Biochemist: What is the target, and where does the binder sit on it?

Structural biologist: It is a DUF7083 domain-containing protein from Schistosomatidae, the blood flukes. The site is mostly helical, combining a largely hydrophobic face near the N-terminus with a more charged region later in the chain. A 70-residue minibinder lays two helices against it. All structures and outcomes here are computed, so experiments could tell a different story.

Biochemist: The target sequence is: MDPSKIELLLEQQLKLMQTLTAIKVTPPLQPSRSSSTTAPSVDGIANSLAEFCYDPDVNNTFEMWFRHYEGLFKFDFANQDDAWKVRVLLRKLGATELDKYCNLILPLNPRDRSFADTVQTLSQHFGDNSLLFNTGY

The starting binder is: SLSAAERRRRAIRAFRRFLAVNDEYVRKVLSGAISEEEREDLLDMAQILYNHALRLIRAVEREERRERRQ

A model of the two together, with the target as the first chain:
Amino acid sequence: MDPSKIELLLEQQLKLMQTLTAIKVTPPLQPSRSSSTTAPSVDGIANSLAEFCYDPDVNNTFEMWFRHYEGLFKFDFANQDDAWKVRVLLRKLGATELDKYCNLILPLNPRDRSFADTVQTLSQHFGDNSLLFNTGY
Amino acid sequence: SLSAAERRRRAIRAFRRFLAVNDEYVRKVLSGAISEEEREDLLDMAQILYNHALRLIRAVEREERRERRQ
Repeated sequence: MDPSKIELLLEQQLKLMQTLTAIKVTPPLQPSRSSSTTAPSVDGIANSLAEFCYDPDVNNTFEMWFRHYEGLFKFDFANQDDAWKVRVLLRKLGATELDKYCNLILPLNPRDRSFADTVQTLSQHFGDNSLLFNTGY
Repeated sequence: SLSAAERRRRAIRAFRRFLAVNDEYVRKVLSGAISEEEREDLLDMAQILYNHALRLIRAVEREERRERRQ
């Protein structure tokens, strides 16, 4: 399939989604004054977390990255369901890491997994480099 | 480094993942059988997968443009 045709199809599908979501979209124009946003989007929350980029040679493993935010997920996000927490995690994975995770869990979809299972899989896969050698991943 | 064929396969796979989520969303909205929680889940997941697929596709386009100049 031609890459330029794939990009065009993505744009068409995004426009369809935007049309369907417009029924529920609140006005996006909020000037930079303090608004009472009681239910912030995953995008807004995800911007407060650093991106995870796997580099075991300098001990940048998923466990080390997640440790900085464990309190955030346990306490600050306590009122959010697993699907919401998973989406925050996935938004913070680097492009390479997200691609590898999606391929690793086939035939499962990321949205079908609990937060605990997601964290466990990411910790196992993006951890000690010796496991990668033994498993062929 | 990934081969051109591998980059294309990854981009196509990412696009298909986005389409699957988008298709589920459209079906459930049209049937009227979607909760607000599920709606937000599918929309956010679709956005994540869209951005991922777009990054991979643009990387393939960039590499193919470079190869044409050689």

What happens with the swap Y50F, in the binder's second helix?

Structural biologist: Predicted binding is weaker than for the starting design. Tyr50 rests against the target's Leu10 and Leu14. Phenylalanine keeps the ring and drops only the hydroxyl, which suggests that the hydroxyl matters, but this design cannot be placed reliably enough to show why.

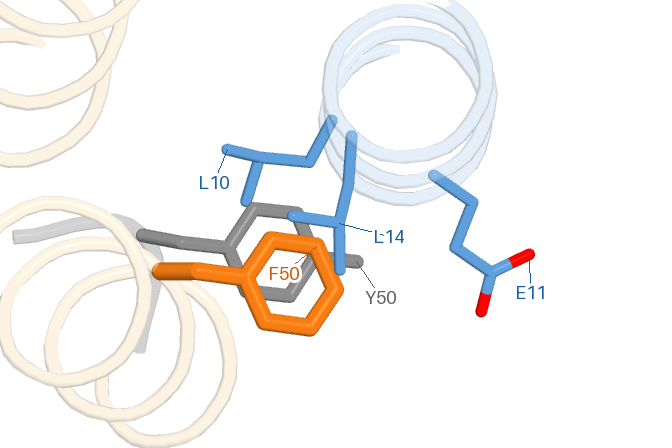
Y50F beside target Leu10, Glu11 and Leu14, with the old side chain gray, the new one orange and target residues blue. In every panel, a dashed line is a polar contact in that particular model; the description keeps to bonds found in a majority of the models.

Biochemist: What about reversing a charge on that helix with E36R?

Structural biologist: The predicted effect is negative. Glu36 has no lasting contact with the target, and the arginine design has no dependable pose, so the contacts leave this result unexplained.

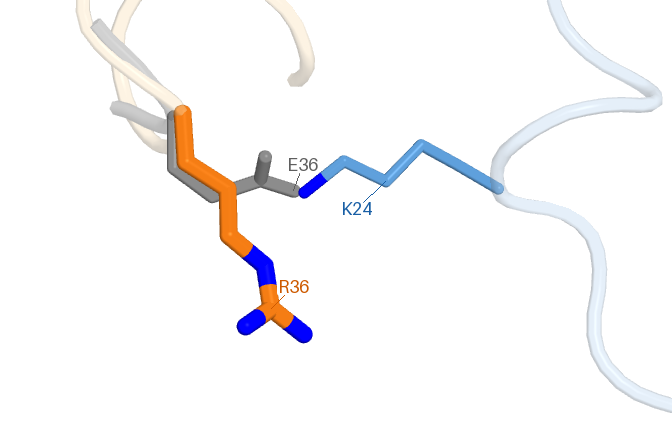
E36R overlaid on the earlier design's pose, with target Lys24.

Biochemist: And I12E, in the first helix?

Structural biologist: That swap is predicted to impair binding. Ile12 only grazes the target's Ile6. A charged glutamate may be a poor neighbor for that hydrophobic side chain, although its placement is uncertain.

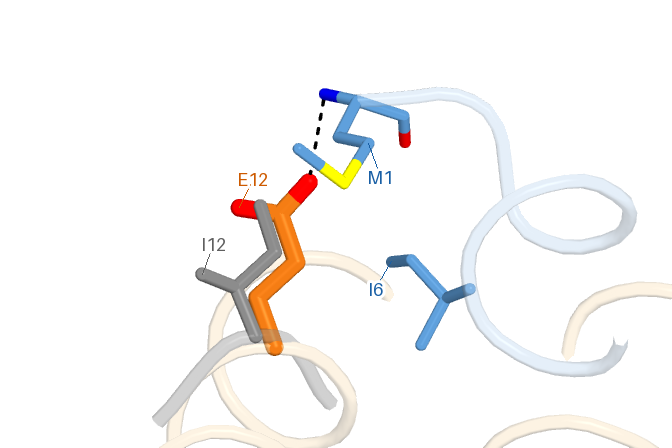
I12E with target Met1 and Ile6.

Biochemist: How does I57V, in the second helix, compare with the starting design?

Structural biologist: Predicted binding is weaker. Ile57 nestles among the target's Pro3, Ile6, Glu7 and Leu10. Valine is one carbon smaller and might reach less of that patch, but without a trustworthy pose I cannot tie the outcome to a lost contact.

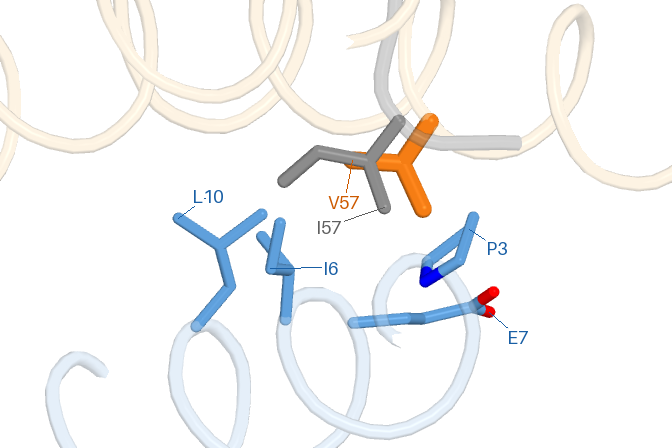
I57V among target Pro3, Ile6, Glu7 and Leu10.

Biochemist: What does the same trim do earlier in that helix, as I48V?

Structural biologist: Its predicted effect is negative, so the starting design remains the running best. Ile48 lies against the target's Arg87, Leu90 and Arg91. Arginine has a hydrocarbon stem beneath its charged tip, so it can offer a packing surface. Valine may cover that surface less well, though the new arrangement is unresolved.

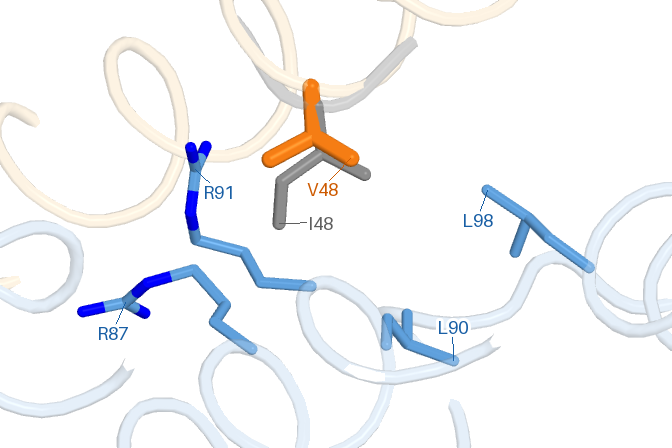
I48V overlaid on the earlier pose, with target Arg87, Leu90, Arg91 and Leu98.

Biochemist: The next design combines R13T in the first helix with E40R and E64A in the second. How does it fare?

Structural biologist: Predicted binding is much stronger, and all three swaps enter the running best. Arg13 hydrogen-bonds to target Asn103, whereas Thr13 just brushes target Leu106. Glu40 skims target Arg87, and Arg40 keeps that light touch while also grazing target Thr38 and Ala39. Ala64 gives up the faint contact Glu64 has with target Pro3.

Other binder residues adjust too. Arg10 now leans on target Asn103. Arg17 trades its hydrogen bond to that asparagine for bonds to the target's Leu108 backbone and Asn109, while His52 leaves target Ala95. The rearrangement may contribute, but no single swap can take the credit.

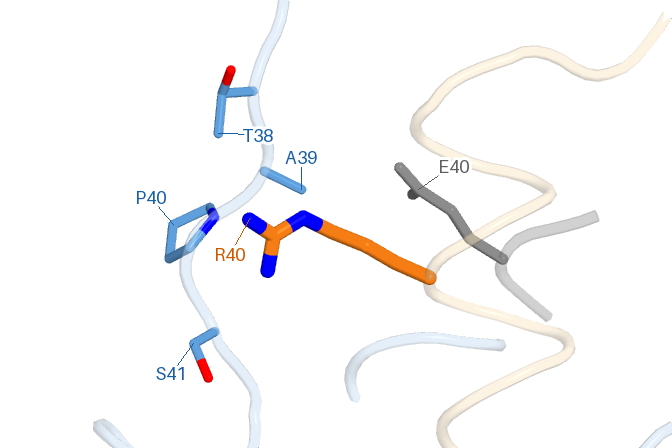
E40R with target Thr38, Ala39, Pro40 and Ser41.

Biochemist: Building on that, what does F15Y do in the first helix?

Structural biologist: It is predicted to impair binding severely. Phe15 sits against the target's Ile6, Leu9 and Leu10, all hydrophobic. No reliable pose emerges with tyrosine, but a plausible reading is that its hydroxyl would have to shed water without finding a hydrogen-bond partner.

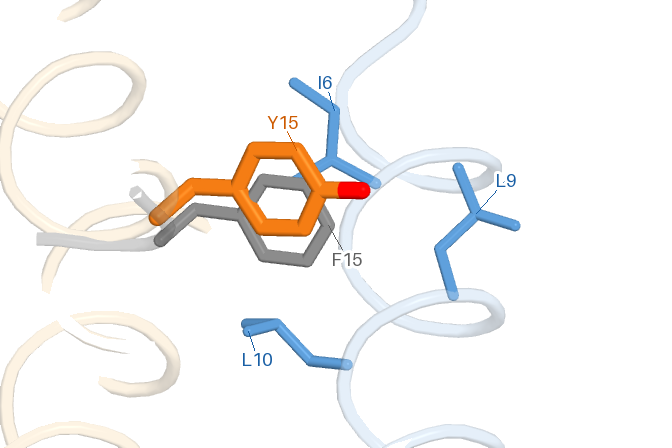
F15Y beside target Ile6, Leu9 and Leu10.

Biochemist: And R39L, in the second helix?

Structural biologist: The predicted effect is negative. Arg39 lightly touches the target's Thr21, Lys24 and Val25, and leucine settles against that valine. Elsewhere, however, binder Asp41 loses its salt bridge to target Arg111, and binder Leu19 and Met45 come away from target Gln13 and Pro110, respectively. Those losses may outweigh the local gain.

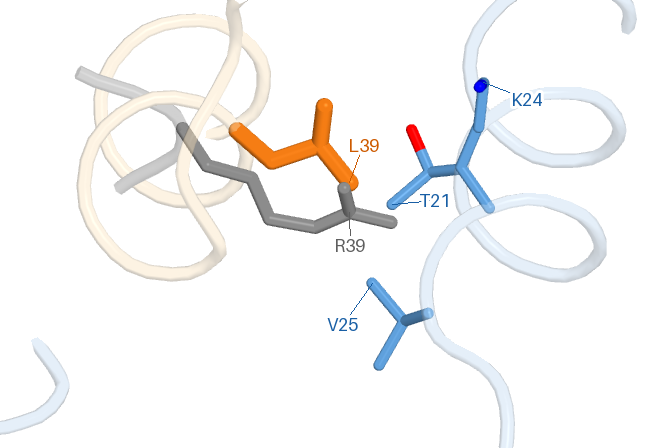
R39L with target Thr21, Lys24 and Val25.

Biochemist: What about F15L, D41L and I57V together?

Structural biologist: Predicted binding is much weaker, with no dependable pose. The swaps shrink Phe15 and Ile57, both of which lie on the target's N-terminal helix. They also remove the charge that lets Asp41, in the binder's second helix, form salt bridges with target Arg87 and Arg111. Any of these could contribute, and this design cannot separate them.

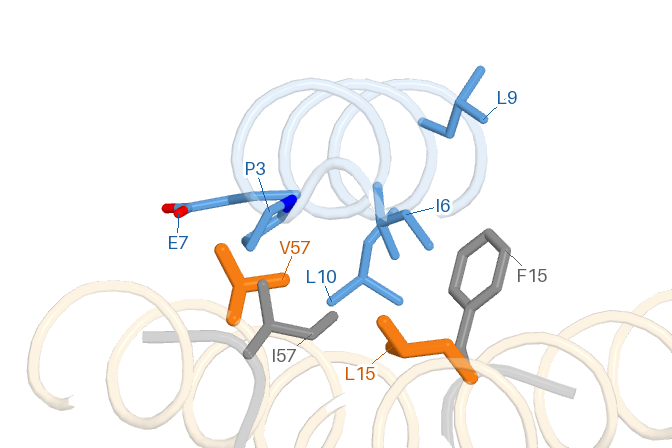
I57V and F15L overlaid on the earlier pose, with target Pro3, Ile6, Glu7, Leu9 and Leu10.

Biochemist: How does V60F fare, late in the second helix?

Structural biologist: The predicted effect is strongly negative. Both side chains rest on target Pro3, and the lost contacts are in the binder's first helix. Arg10 leaves target Asn103, Arg17 loses its hydrogen bond to target Asn109, and Phe18 leaves target Leu14. The bulky ring may shift how the whole binder sits.

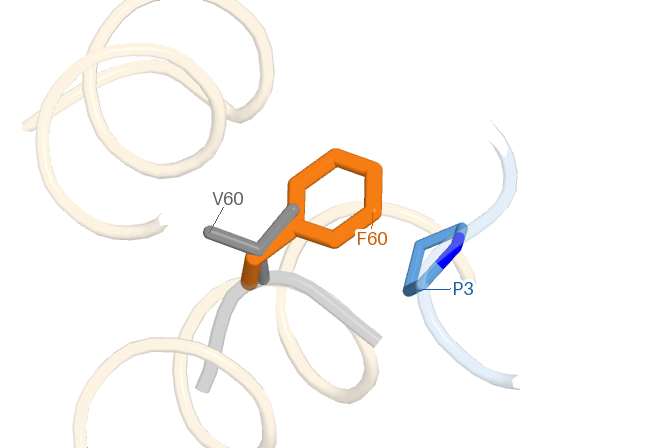
V60F beside target Pro3, with the old binder overlaid on the new pose.

Biochemist: And next door, E61K?

Structural biologist: This swap is predicted to improve binding, and it joins the running best. Glu61 contacts the target's Pro3 and Ser4 and hydrogen-bonds to that serine's backbone, but it also holds a negative charge near target Glu7. Lys61 keeps the proline contact and forms a salt bridge with Glu7. Turning repulsion into attraction appears to be worth more than the lost serine contacts.

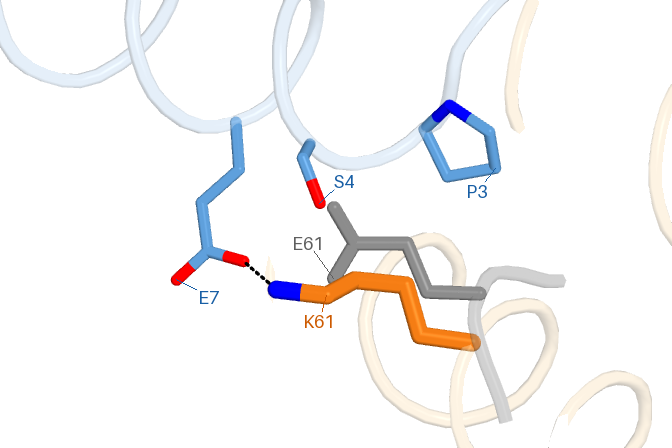
E61K with target Pro3, Ser4 and Glu7.

Biochemist: What does D41Y do to that design?

Structural biologist: Predicted binding becomes far weaker. Asp41 pairs with the target's Arg87 and Arg111, and a large, neutral tyrosine cannot make those salt bridges. Lost charge pairing is a reasonable explanation, perhaps along with crowding, though the tyrosine's position is uncertain.

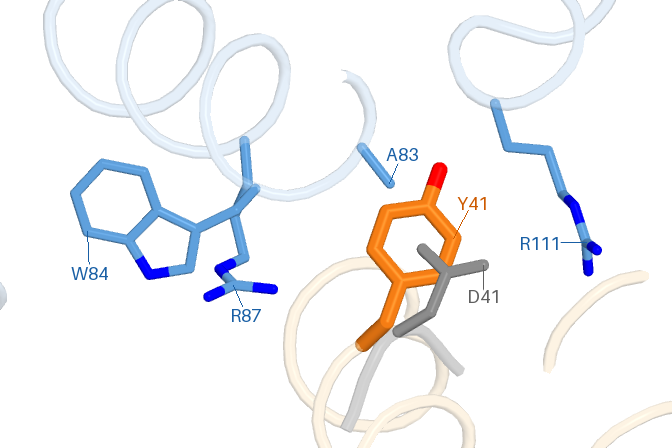
D41Y with target Ala83, Trp84, Arg87 and Arg111.

Biochemist: Back in the first helix, what about R10K?

Structural biologist: It is predicted to impair binding sharply. Arg10 forms a salt bridge with target Asp99 and lies against target Asn103. Lysine keeps the charge but is shorter and lacks arginine's flat, hydrogen-bonding tip. That suggests charge alone is insufficient, although there is no reliable pose to confirm the reason.

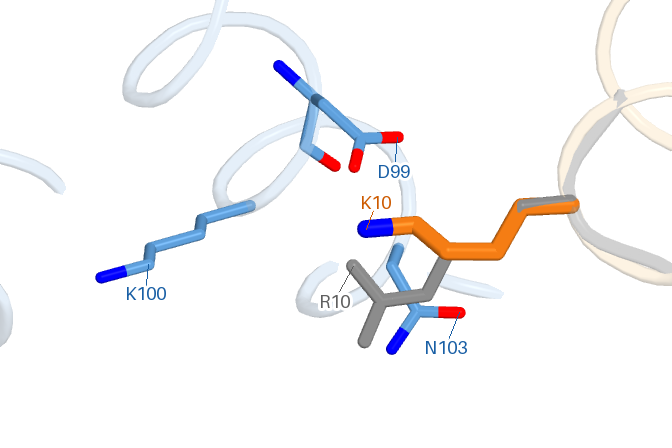
R10K overlaid on the earlier pose, with target Asp99, Lys100 and Asn103.

Biochemist: And R10L at the same position?

Structural biologist: Again the predicted effect is strongly negative. The new leucine holds no steady contact with the target, and binder Met45 also comes off target Arg87. Taken with the lysine result, this points to a need for arginine's shape as well as its charge.

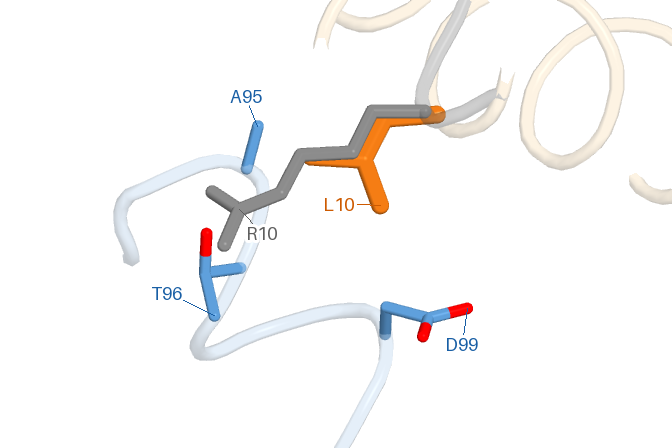
R10L with target Ala95, Thr96 and Asp99, the old binder overlaid on the new pose.

Biochemist: What happens when Q47Y, Y50N and I57V are combined in the second helix?

Structural biologist: Predicted binding is much weaker. Gln47 only skims the target's Leu14 and Arg91, while Tyr47 sits against that leucine. Asn50 keeps the contacts Tyr50 has with target Leu10 and Leu14 and adds a hydrogen bond to the Leu10 backbone. Val57 stays on target Pro3, Ile6 and Glu7 but no longer reaches Leu10.

The binder's first helix changes partners as well. Arg10 loses its salt bridge to target Asp99 and its packing against target Asn103, moving to that asparagine's backbone and target Leu106. Thr13 gains target Pro107, and Arg17 stops resting against target Cys102. New contacts need not compensate for old ones, though the blame cannot be assigned to one swap.

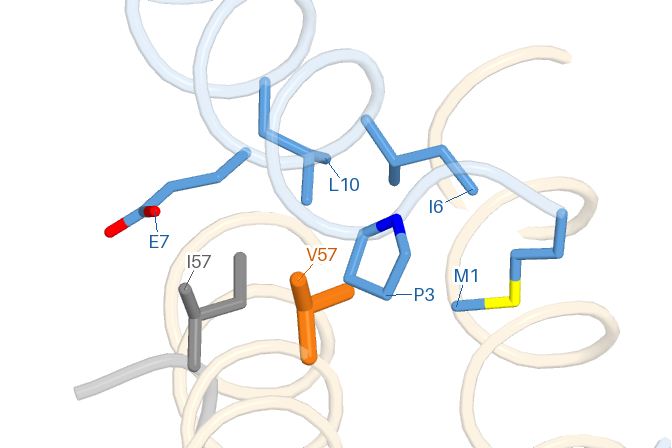
I57V with target Met1, Pro3, Ile6, Glu7 and Leu10.

Biochemist: How about D44E, also in the second helix?

Structural biologist: The predicted effect is positive, making this the running best. Asp44 lies against target Arg87 and forms a salt bridge with it. Glu44 keeps both interactions and adds a salt bridge to target Arg91. Its extra methylene probably lets the same charge reach both arginines.

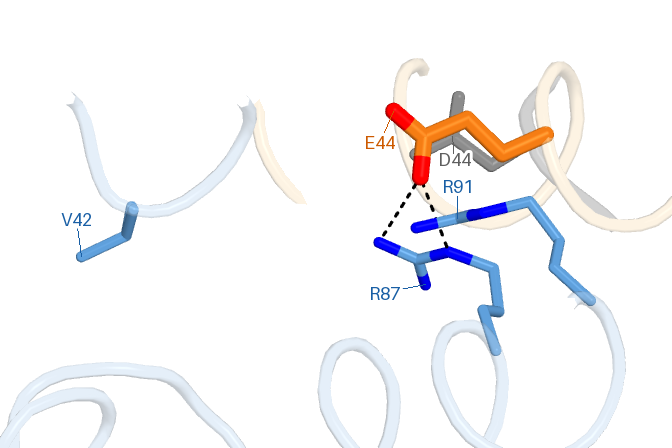
D44E with target Val42, Arg87 and Arg91.

Biochemist: What does T13R do, returning that position to its starting residue?

Structural biologist: It is predicted to impair binding greatly. Thr13 by now rests on target Leu106. Arg13 instead forms a salt bridge with target Asp99, while binder Arg10 loses both that partner and target Asn103. Binder Arg17 also turns to Asp99 and Asn103, giving up its hydrogen bond to the target's Cys102 backbone. A new salt bridge from binder Arg55 to target Glu51 does not appear to compensate. I infer that an arginine at 13 competes with Arg10, whereas threonine leaves its neighbors free to make their own contacts.

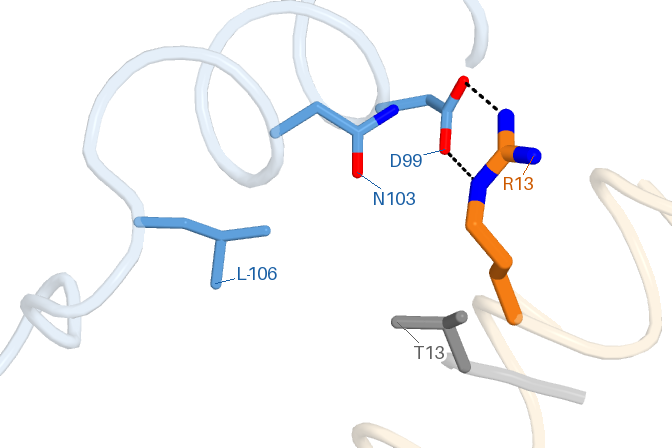
T13R with target Asp99, Asn103 and Leu106.

Biochemist: And I57V alone, on the current running best?

Structural biologist: Predicted binding is essentially unchanged, and Ile57 stays. Valine keeps the target's Pro3, Ile6 and Glu7 and loses Leu10, apparently at little cost here. The same swap has a negative predicted effect on the starting design, so its cost seems to depend on the rest of the binder.

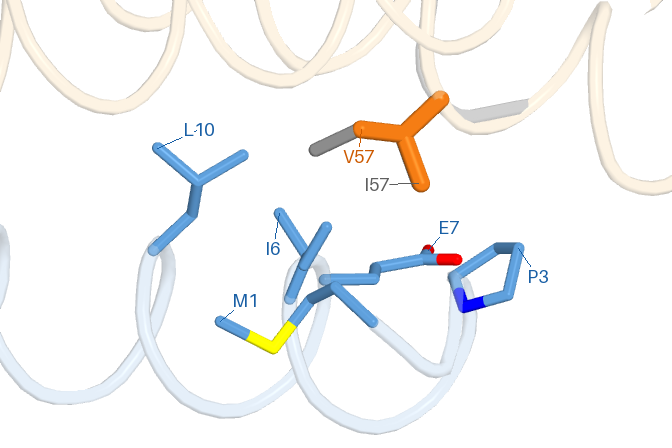
I57V beside target Met1, Pro3, Ile6, Glu7 and Leu10.

Biochemist: Which design comes out best overall?

Structural biologist: The one carrying R13T, E40R, D44E, E61K and E64A, whose predicted binding is much stronger than that of the start, with a confidently modelled interface.

Its sequence is: SLSAAERRRRAITAFRRFLAVNDEYVRKVLSGAISEEERRDLLEMAQILYNHALRLIRAVKREARRERRQ

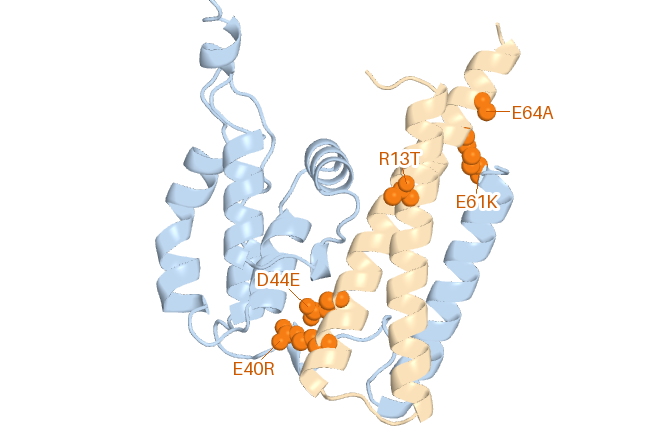
The whole final complex, with the target pale blue, the binder pale orange and the side chains that differ from the start as orange spheres.

Biochemist: So what does this target want from a binder?

Structural biologist: The predictions favor hydrophobic packing against the target's N-terminal helix, around Ile6, Leu9, Leu10 and Leu14. The binder supplies it through residues including Phe15, Phe18, Tyr50 and Ile57, with a compact Val60 on target Pro3. Across the site, binder Met45 and Ile48 cover target Arg87 and Leu90.

They also favor matched charges with enough reach: binder Asp41 and Glu44 facing target Arg87, Arg91 and Arg111, binder Lys61 facing target Glu7, and binder Arg10 facing target Asp99. Threonine is preferred to arginine at binder position 13, probably because it leaves Arg10 and Arg17 undisturbed.

On the binder, the predictions argue against a hydroxyl on Phe15, a bulky ring at 60, an uncharged residue at 41, and lysine or leucine at 10. Trimming Ile48, removing the Tyr50 hydroxyl, I12E, E36R and R39L are also disfavored, while valine at 57 is tolerated only in some settings. Even a conservative swap needs judging by what it does across the whole interface.